The target is the peptide methionine sulfoxide reductase MsrA from a Chloroflexota bacterium, an enzyme that repairs oxidized methionine in proteins.

Target sequence: MNSAINKLATFAAGCFWGAEESYRTLKGVFSTRVGYMGGRINNPTDHDLHHGGFAEVVEVTYDPAQISYEQLLDVFWHSHNPTISNPGGLERSAIFFHDAEQKAAIEKSKGIVQANFQKAIATEIEPATQFHLADEHHQQYLYKHGLATCEVK

The starting design is a 70-residue minibinder: DPIEEYIAELERRIIRKIRLIIRFMKILAETDDPDEKRAIIRYIIQLIRQLIEIMEELREARRERRRRAR

Computed backbone of the complex, before any changes:
């Protein structure tokens, strides 16, 4: 029933603790998980996750009838400074698209929001690859430490 | 008044950001695991960068308010 509605969106916007909290409580978001994506190692060790070109990401499972991908993109562009270039860095700005529709929406929104920034947007736009789940203590980290969403924004 | 409300919101965001930074400094002091300490330090640095950006925005908003008052 509801499984046919769920879609995935994957964002890298700095430390995944803060990034997850930007999405976790939004109406239409079913769940969030934090982890790593974008590296070149298929079965990474902990060392590889931190040194192998992976980005920290939040994976958002959402109901497109309640919240659009464009609304999730708006959160992305306003949650961090996307003009800071950090190639290969763990805390870099990146969007990992899951289909062509998402890719098109990213390019359109980037073009629109560029006017809000003096410097060129440096966000990397890449196809989604394997998601590597982070340890459980990283999941909902801010919430588990007693921080409300409004306190972190 | 739109400029006054904008300034007030920036001021609230600064206070919230400072409180969050202080909170994470306390978490850091209570954390023993070296890998978690490093992650907390990275997050504090990110929060400080965000705070500096908001402060710059506030400085510019206050300059604009002075220009309008003349």
């Amino acid at each position: 029933m509801n499984s046919a509605i769920n879609k995935l969106a994957t964002f890298a916007a700095g430390c995944f603790w803060g990034a997850e909290e930007s999405y976790r409580t939004l109406k239409g978001v079913f769940s969030t998980r934090v982890g790593y994506m974008g590296g070149r190692i298929n079965n990474p060790t902990d060392h590889d996750l931190h040194h192998g070109g992976f980005a920290e990401v939040v994976e958002v499972t959402y109901d497109p009838a309640q919240i659009s991908y464009e609304q999730l993109l708006d959160v992305f562009w306003h949650s961090h400074n996307p003009t800071i270039s950090n190639p290969g860095g763990l805390e870099r700005s990146a969007i990992f698209f899951h289909d062509a529709e998402q890719k098109a929406a990213i390019e359109k929104s980037k073009g629109i929001v560029q006017a809000n920034f003096q410097k060129a947007i440096a966000t990397e736009i890449e196809p989604a690859t394997q998601f590597h789940l982070a340890d459980e203590h990283h999941q909902q980290y801010l919430y588990k430490h007693g921080l409300a969403t409004c306190e972190v924004k | 008044d739109p400029i006054e409300e904008y300034i007030a919101e920036l001021e609230r965001r600064i206070i919230r950001k400072i409180r969050l930074i202080i909170r994470f400094m306390k978490i850091l002091a209570e954390t023993d695991d070296p890998d978690e300490k490093r992650a907390i330090i990275r997050y504090i640095i990110q929060l400080i960068r965000q705070l500096i950006e908001i402060m710059e925005e506030l400085r510019e908003a206050r300059r604009e308010r002075r220009r309008r008052a003349r």

The site on the target includes the stretch from Gly14 to Gly18, which carries the large aromatic Trp17. Nearby are a helical patch with His137, His138, Tyr141, Leu142 and His145, a loop with Leu147 and Cys150, and a polar region with Glu56, Asn81 and Glu91. The binder meets this surface with two helices.

All the structures and changes in binding described here come from computation, with nothing measured at the bench. Each step mutates the reference, the best-ranked binder so far, and is compared with it. Mutations carry forward only when they produce a new reference.

## Step 1: I40L/R42E

Q: What does I40L/R42E do on the binder's second helix?

A: The design ranks far worse. In the reference, Ile40 rests on target Trp17, and Arg42 forms salt bridges with target Glu56 and Glu91. Putting a glutamate beside those acids plausibly turns attraction into repulsion. However, the mutant cannot be placed reliably on the target, and the leucine may share the blame.

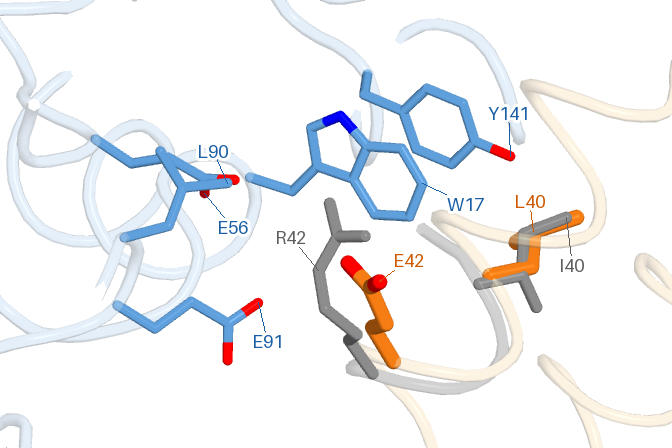
R42E and I40L near target Trp17, Glu56 and Glu91, with old side chains in gray, new ones in orange and target residues in blue. Here and below, any dashes link polar atoms that lie close in one sampled model; the text goes by what most predictions agree on, which may be fewer bonds.

## Step 2: A39H/Q46E

Q: How does A39H/Q46E fare, adding a ring and an acid?

A: It ranks better and becomes the reference. Ala39 touches only Trp17 on the target, while His39 also reaches Phe16 and His138. Glu46 keeps the glutamine's hydrogen bond to the backbone of target Cys15, though its charge lies close to target Glu91. The broader packing may outweigh that repulsion, but neither mutation is tested alone.

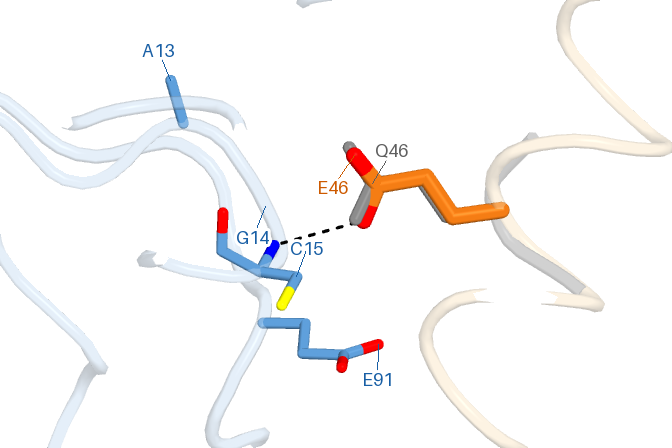
Q46E beside target Gly14, Cys15 and Glu91.

## Step 3: F24M/I48T

Q: What comes of F24M/I48T, one mutation in each helix?

A: The pair is predicted to be helpful and carries forward. Phe24 lies against target Trp17, Tyr141, Leu142 and Leu147, whereas Met24 keeps just the aromatic partners. Position 48 has no lasting target contact before or after. A flexible methionine might fit more easily, but the contacts do not explain the gain.

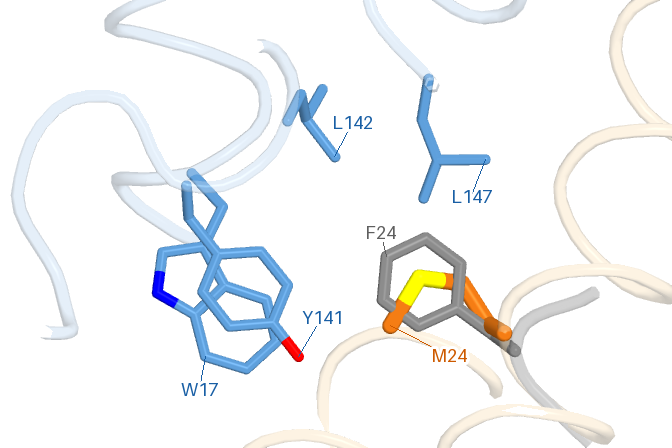
F24M among target Trp17, Tyr141, Leu142 and Leu147.

## Step 4: I27M/H39F

Q: Does I27M/H39F change the ranking?

A: It ranks about the same, so the reference stays. Met27 adds target Tyr141 to the isoleucine's contact with target His145. Phe39 keeps the histidine's packing partners but loses the hydrogen bond to target Glu56 seen in the current reference. Either ring seems acceptable, although a gain and a loss could be cancelling.

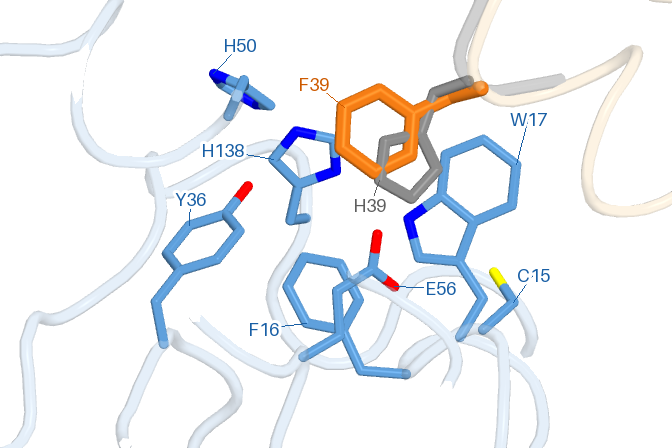
H39F with target Phe16, Trp17, Glu56 and His138.

## Step 5: R16Q/Y43I

Q: What happens with R16Q/Y43I?

A: These mutations are predicted to be very harmful, and no dependable binding pose emerges. In the reference, Arg16 only grazes target Thr149 and Cys150, while Tyr43 nestles against target Cys15, Trp17 and Gly18. Losing the tyrosine is the likelier cause, since a short, branched isoleucine offers much less flat surface.

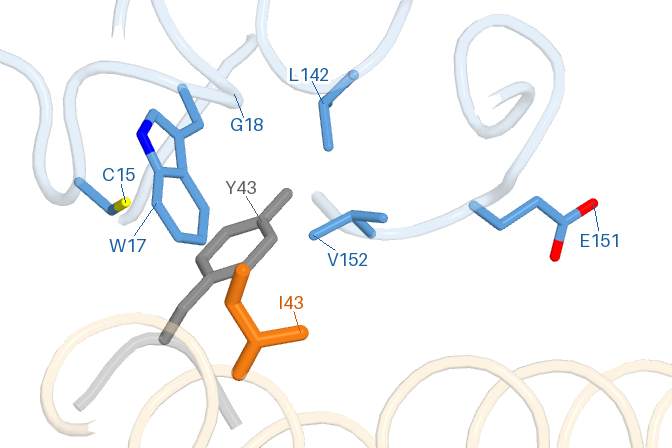
Y43I beside target Cys15, Trp17 and Gly18.

## Step 6: L20F/I27Q

Q: How does the first helix take L20F/I27Q?

A: The pair is predicted to be harmless but no improvement, and is not kept. Phe20 retains the leucine's contacts with target Leu147 and Cys150 and adds Leu142. Gln27 stays against target His145 and gains a hydrogen bond to target Tyr141. Extra contacts do not automatically raise a design's rank.

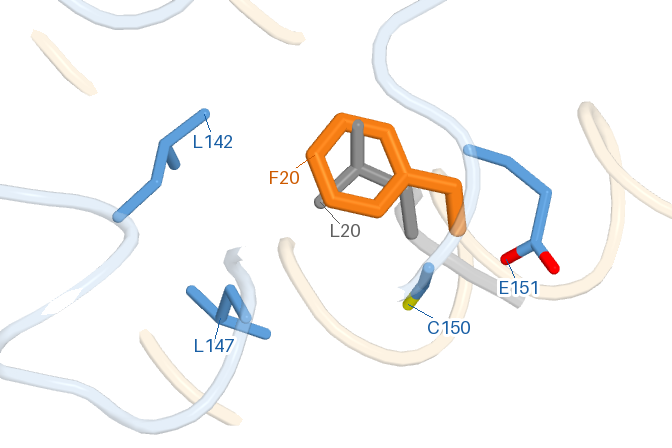
L20F near target Leu142, Leu147 and Cys150.

## Step 7: R16W/Y43W

Q: What is the effect of two tryptophans, R16W/Y43W?

A: The result ranks far worse. Trp16 settles against target Thr149, and Trp43 keeps target Cys15 and Trp17 but trades Gly18 for Leu142. Binder Glu46 loses its packing on target Gly14 and Cys15, while binder Asp35 gains a hydrogen bond to target His138 but approaches the like-charged Asp135. The larger ring at 43 may disturb the fit around it.

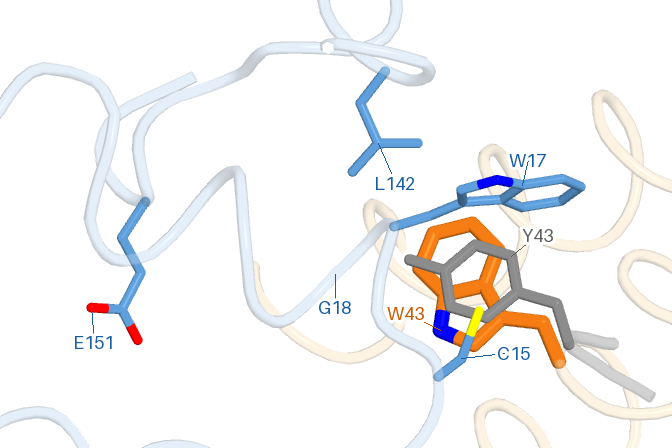
Y43W with target Cys15, Trp17, Gly18 and Leu142.

## Step 8: R16A/R62Q

Q: Where does R16A/R62Q land, with two positive charges removed?

A: It ranks roughly level with the reference, which stands. Like the arginine, Ala16 only brushes the target near Cys150, and position 62 has no stable contact either way. Arg16 appears dispensable, which strengthens the case that replacing Tyr43 drives the losses in steps 5 and 7.

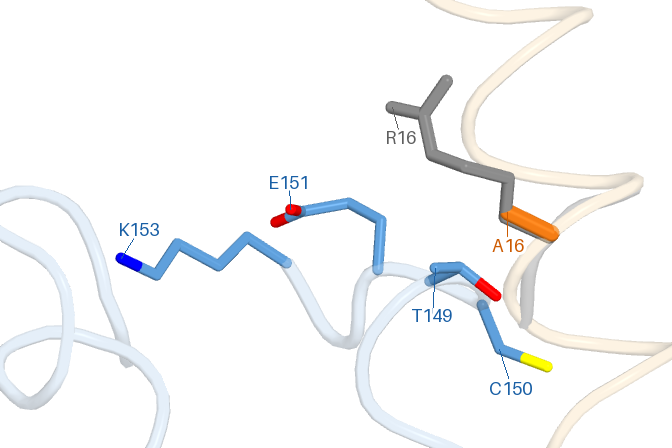
R16A near target Thr149, Cys150 and Glu151.

## Step 9: R23Q/Y43L

Q: How does R23Q/Y43L compare?

A: It ranks far worse. Gln23 touches target Leu147, as the arginine does. Leu43 holds on to target Cys15 and Trp17 but misses Gly18, and binder Glu46 loses both its packing and its hydrogen bond to the target backbone. This suggests that position 43 needs the tyrosine's particular shape, beyond simple hydrophobicity.

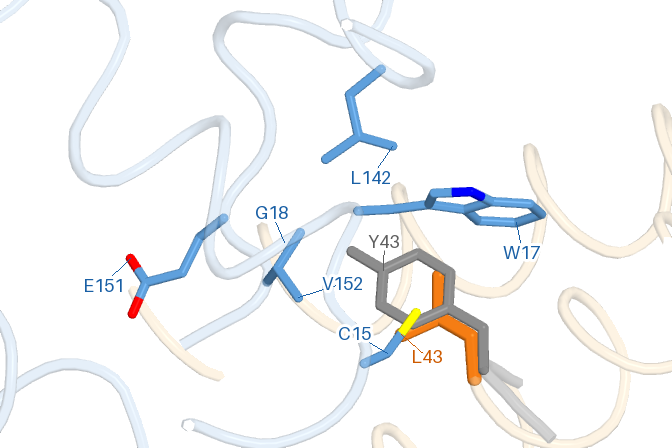
Y43L next to target Cys15, Trp17 and Gly18.

## Step 10: E46K/L47Y

Q: What follows from a charge reversal and a new aromatic, E46K/L47Y?

A: The combination is predicted to be very harmful. Lysine might seem a natural partner for target Glu91, yet Lys46 finds no steady contact and gives up the glutamate's hydrogen bond to target Cys15. Tyr47, replacing a leucine with no regular partner, just skims target Leu147. The binder shifts, separating its Met24 from target Trp17 and breaking the bond from its Glu53 to target Asn81.

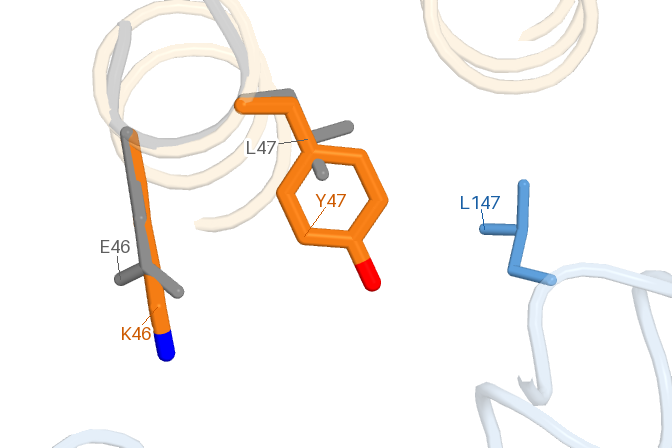
E46K and L47Y with target Leu147, the old binder overlaid on the new pose.

## Step 11: E36R/L47A

Q: What does E36R/L47A do to the design?

A: It ranks worse. Glu36 hydrogen-bonds to target Tyr141, whereas Arg36 leans on target His137, and binder Tyr43 loses touch with target Gly18. Neither leucine nor alanine at 47 makes a lasting contact. The missing hydrogen bond is a reasonable suspect, though an indirect effect of Ala47 remains possible.

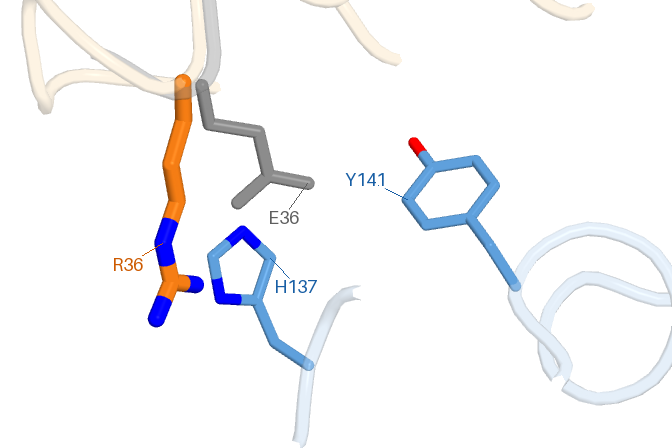
E36R beside target His137 and Tyr141.

## Step 12: R23V/M24Y

Q: How do the neighbouring mutations R23V/M24Y fare?

A: They rank far worse, leaving the binder's placement uncertain. In the reference, Arg23 meets target Leu147, and Met24 meets target Trp17 and Tyr141. Phenylalanine fits at 24 in the starting design, so a ring alone is an unlikely explanation. The tyrosine's hydroxyl or valine's poor helix-forming tendency could be responsible.

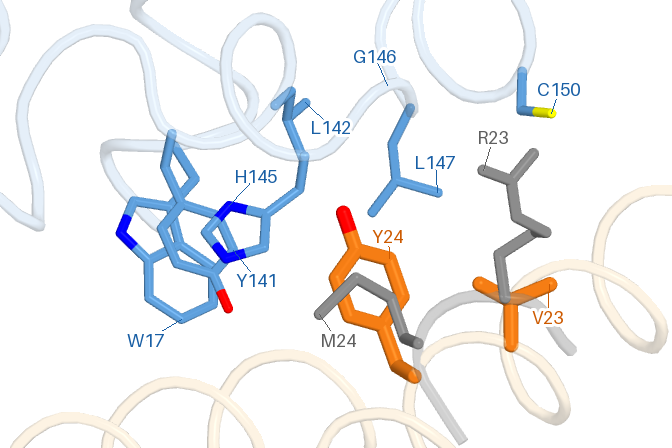
M24Y and R23V with target Trp17, Tyr141, His145 and Leu147.

## Step 13: H39Y/L47Y

Q: What about a pair of tyrosines, H39Y/L47Y?

A: This design ranks far worse. Tyr39 keeps target Trp17 and the hydrogen bond to Glu56, but leaves Phe16 and His138 for Cys15 and Glu91. Tyr47 bonds to the backbone of target Leu147. The binder moves, and its Met24 and Arg42 lose their packing on target Trp17 and Glu91, respectively. Both designs with L47Y change pose, which implicates that mutation without isolating it.

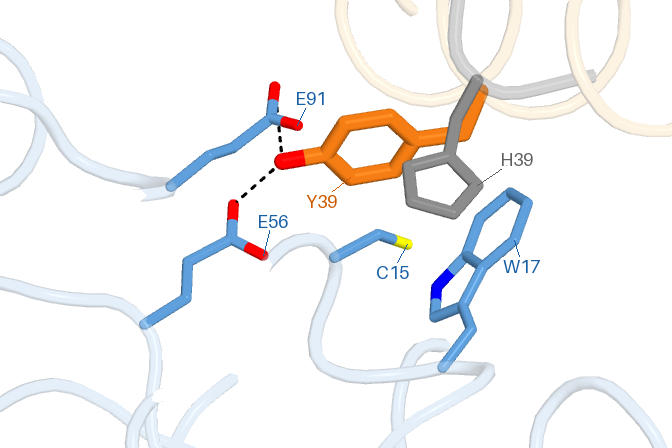
H39Y with target Cys15, Trp17, Glu56 and Glu91, the old binder overlaid on the new pose.

## Step 14: R16S/L20Q

Q: What do the neutral polar side chains of R16S/L20Q bring?

A: They are predicted to be very harmful. Position 16 stays marginal, but Gln20 only skirts the target loop where Leu20 packs against Leu147 and Cys150. On the other helix, Tyr43 loses target Gly18, and Glu46 loses its bond to target Cys15. Since alanine is tolerated at 16 and phenylalanine at 20, lost hydrophobic packing at 20 is the likely cause.

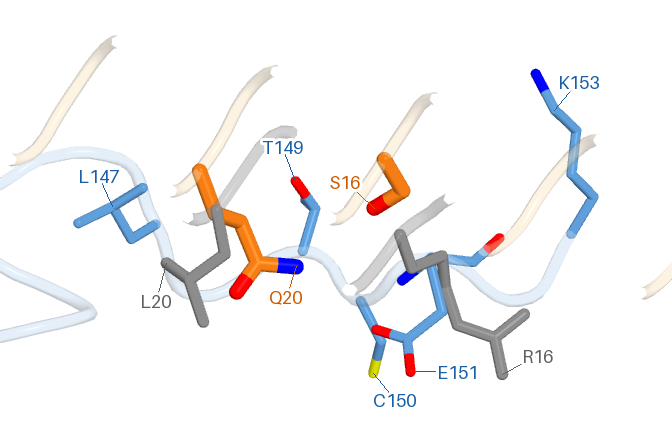
L20Q and R16S near target Leu147, Cys150 and Glu151.

## Step 15: E9S/R23G

Q: What happens when E9S/R23G trims two charged side chains?

A: The design ranks better and takes over as the reference. Position 9 has no persistent target contact in either form, and Gly23 barely reaches target Leu147, against which the arginine packs. The contacts offer no clear reason for the gain, and neither mutation can be credited alone.

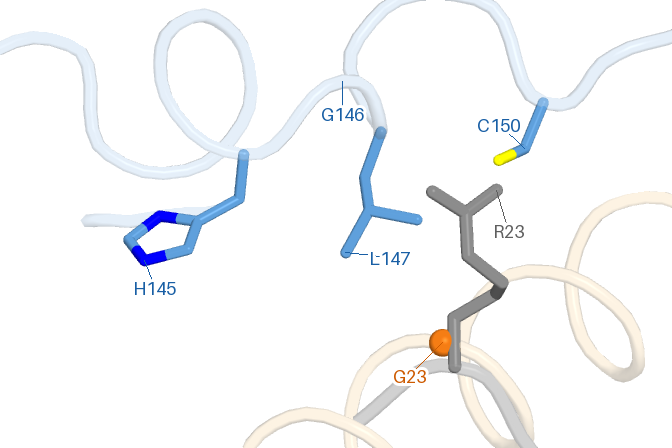
R23G beside target His145, Gly146 and Leu147.

## Step 16: L20R/Y43K

Q: How does the interface respond to the positive charges of L20R/Y43K?

A: The mutant ranks far worse and has no reliable pose. The reference uses Leu20 against target Leu147 and Tyr43 against target Cys15, Trp17 and Gly18. Charged groups are costly to bury, so both replacements probably suit these largely nonpolar surfaces poorly.

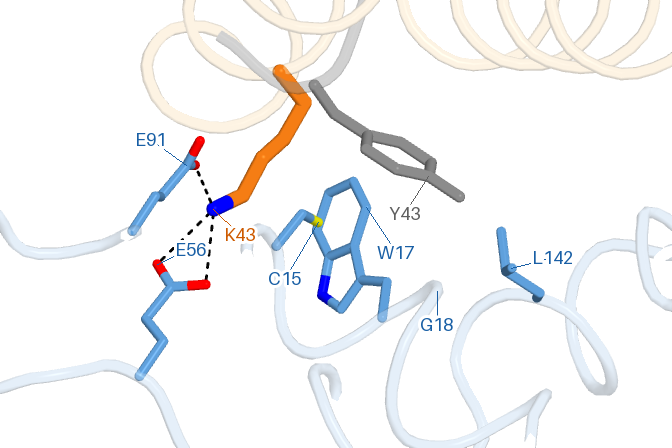
Y43K with target Cys15, Trp17, Gly18, Glu56 and Glu91.

## What this target wants

The best design comes from step 15. It carries E9S/R23G/F24M/A39H/Q46E/I48T, ranks far better than the start and has a confidently predicted interface.

Final sequence: DPIEEYIASLERRIIRKIRLIIGMMKILAETDDPDEKRHIIRYIIELTRQLIEIMEELREARRERRRRAR

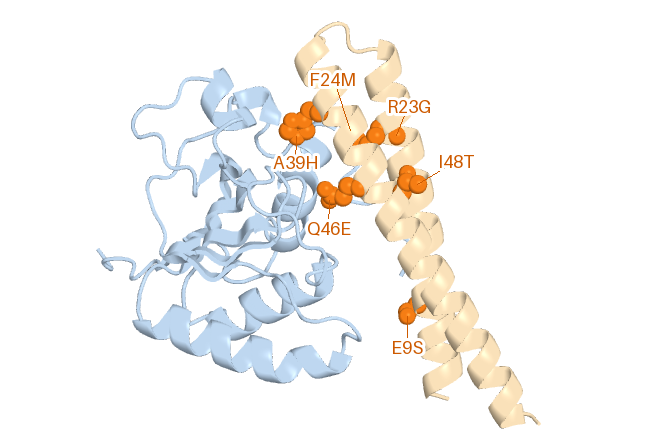
The final complex, with the target in pale blue, the binder in pale orange and side chains that differ from the start as orange spheres.

The predictions favor a binder that surrounds target Trp17, here with Met24, His39, Ile40 and Tyr43. Tyrosine at 43 looks especially important: designs with isoleucine, leucine, tryptophan or lysine there all rank far worse, though each carries a second mutation. Binder position 39 suits a histidine or phenylalanine ring reaching target Phe16 and His138. Position 20 suits a hydrophobic side chain, leucine or phenylalanine, against target Leu147.

Around this core, the favored polar links join binder Glu36 to target Tyr141, binder Arg42 to target Glu91, binder Glu46 to the backbone of target Cys15, and binder Glu53 to target Asn81. Binder positions 16 and 27 appear more forgiving, and 23 does not need a long side chain.

The predictions disfavor designs that reverse the charge at binder position 36, 42 or 46, put a polar or charged residue at 20, or introduce tyrosine at 24, 39 or 47, although each warning rests on paired mutations. Overall, they favor keeping the binder seated on target Gly14 to Gly18 over simply adding contacts.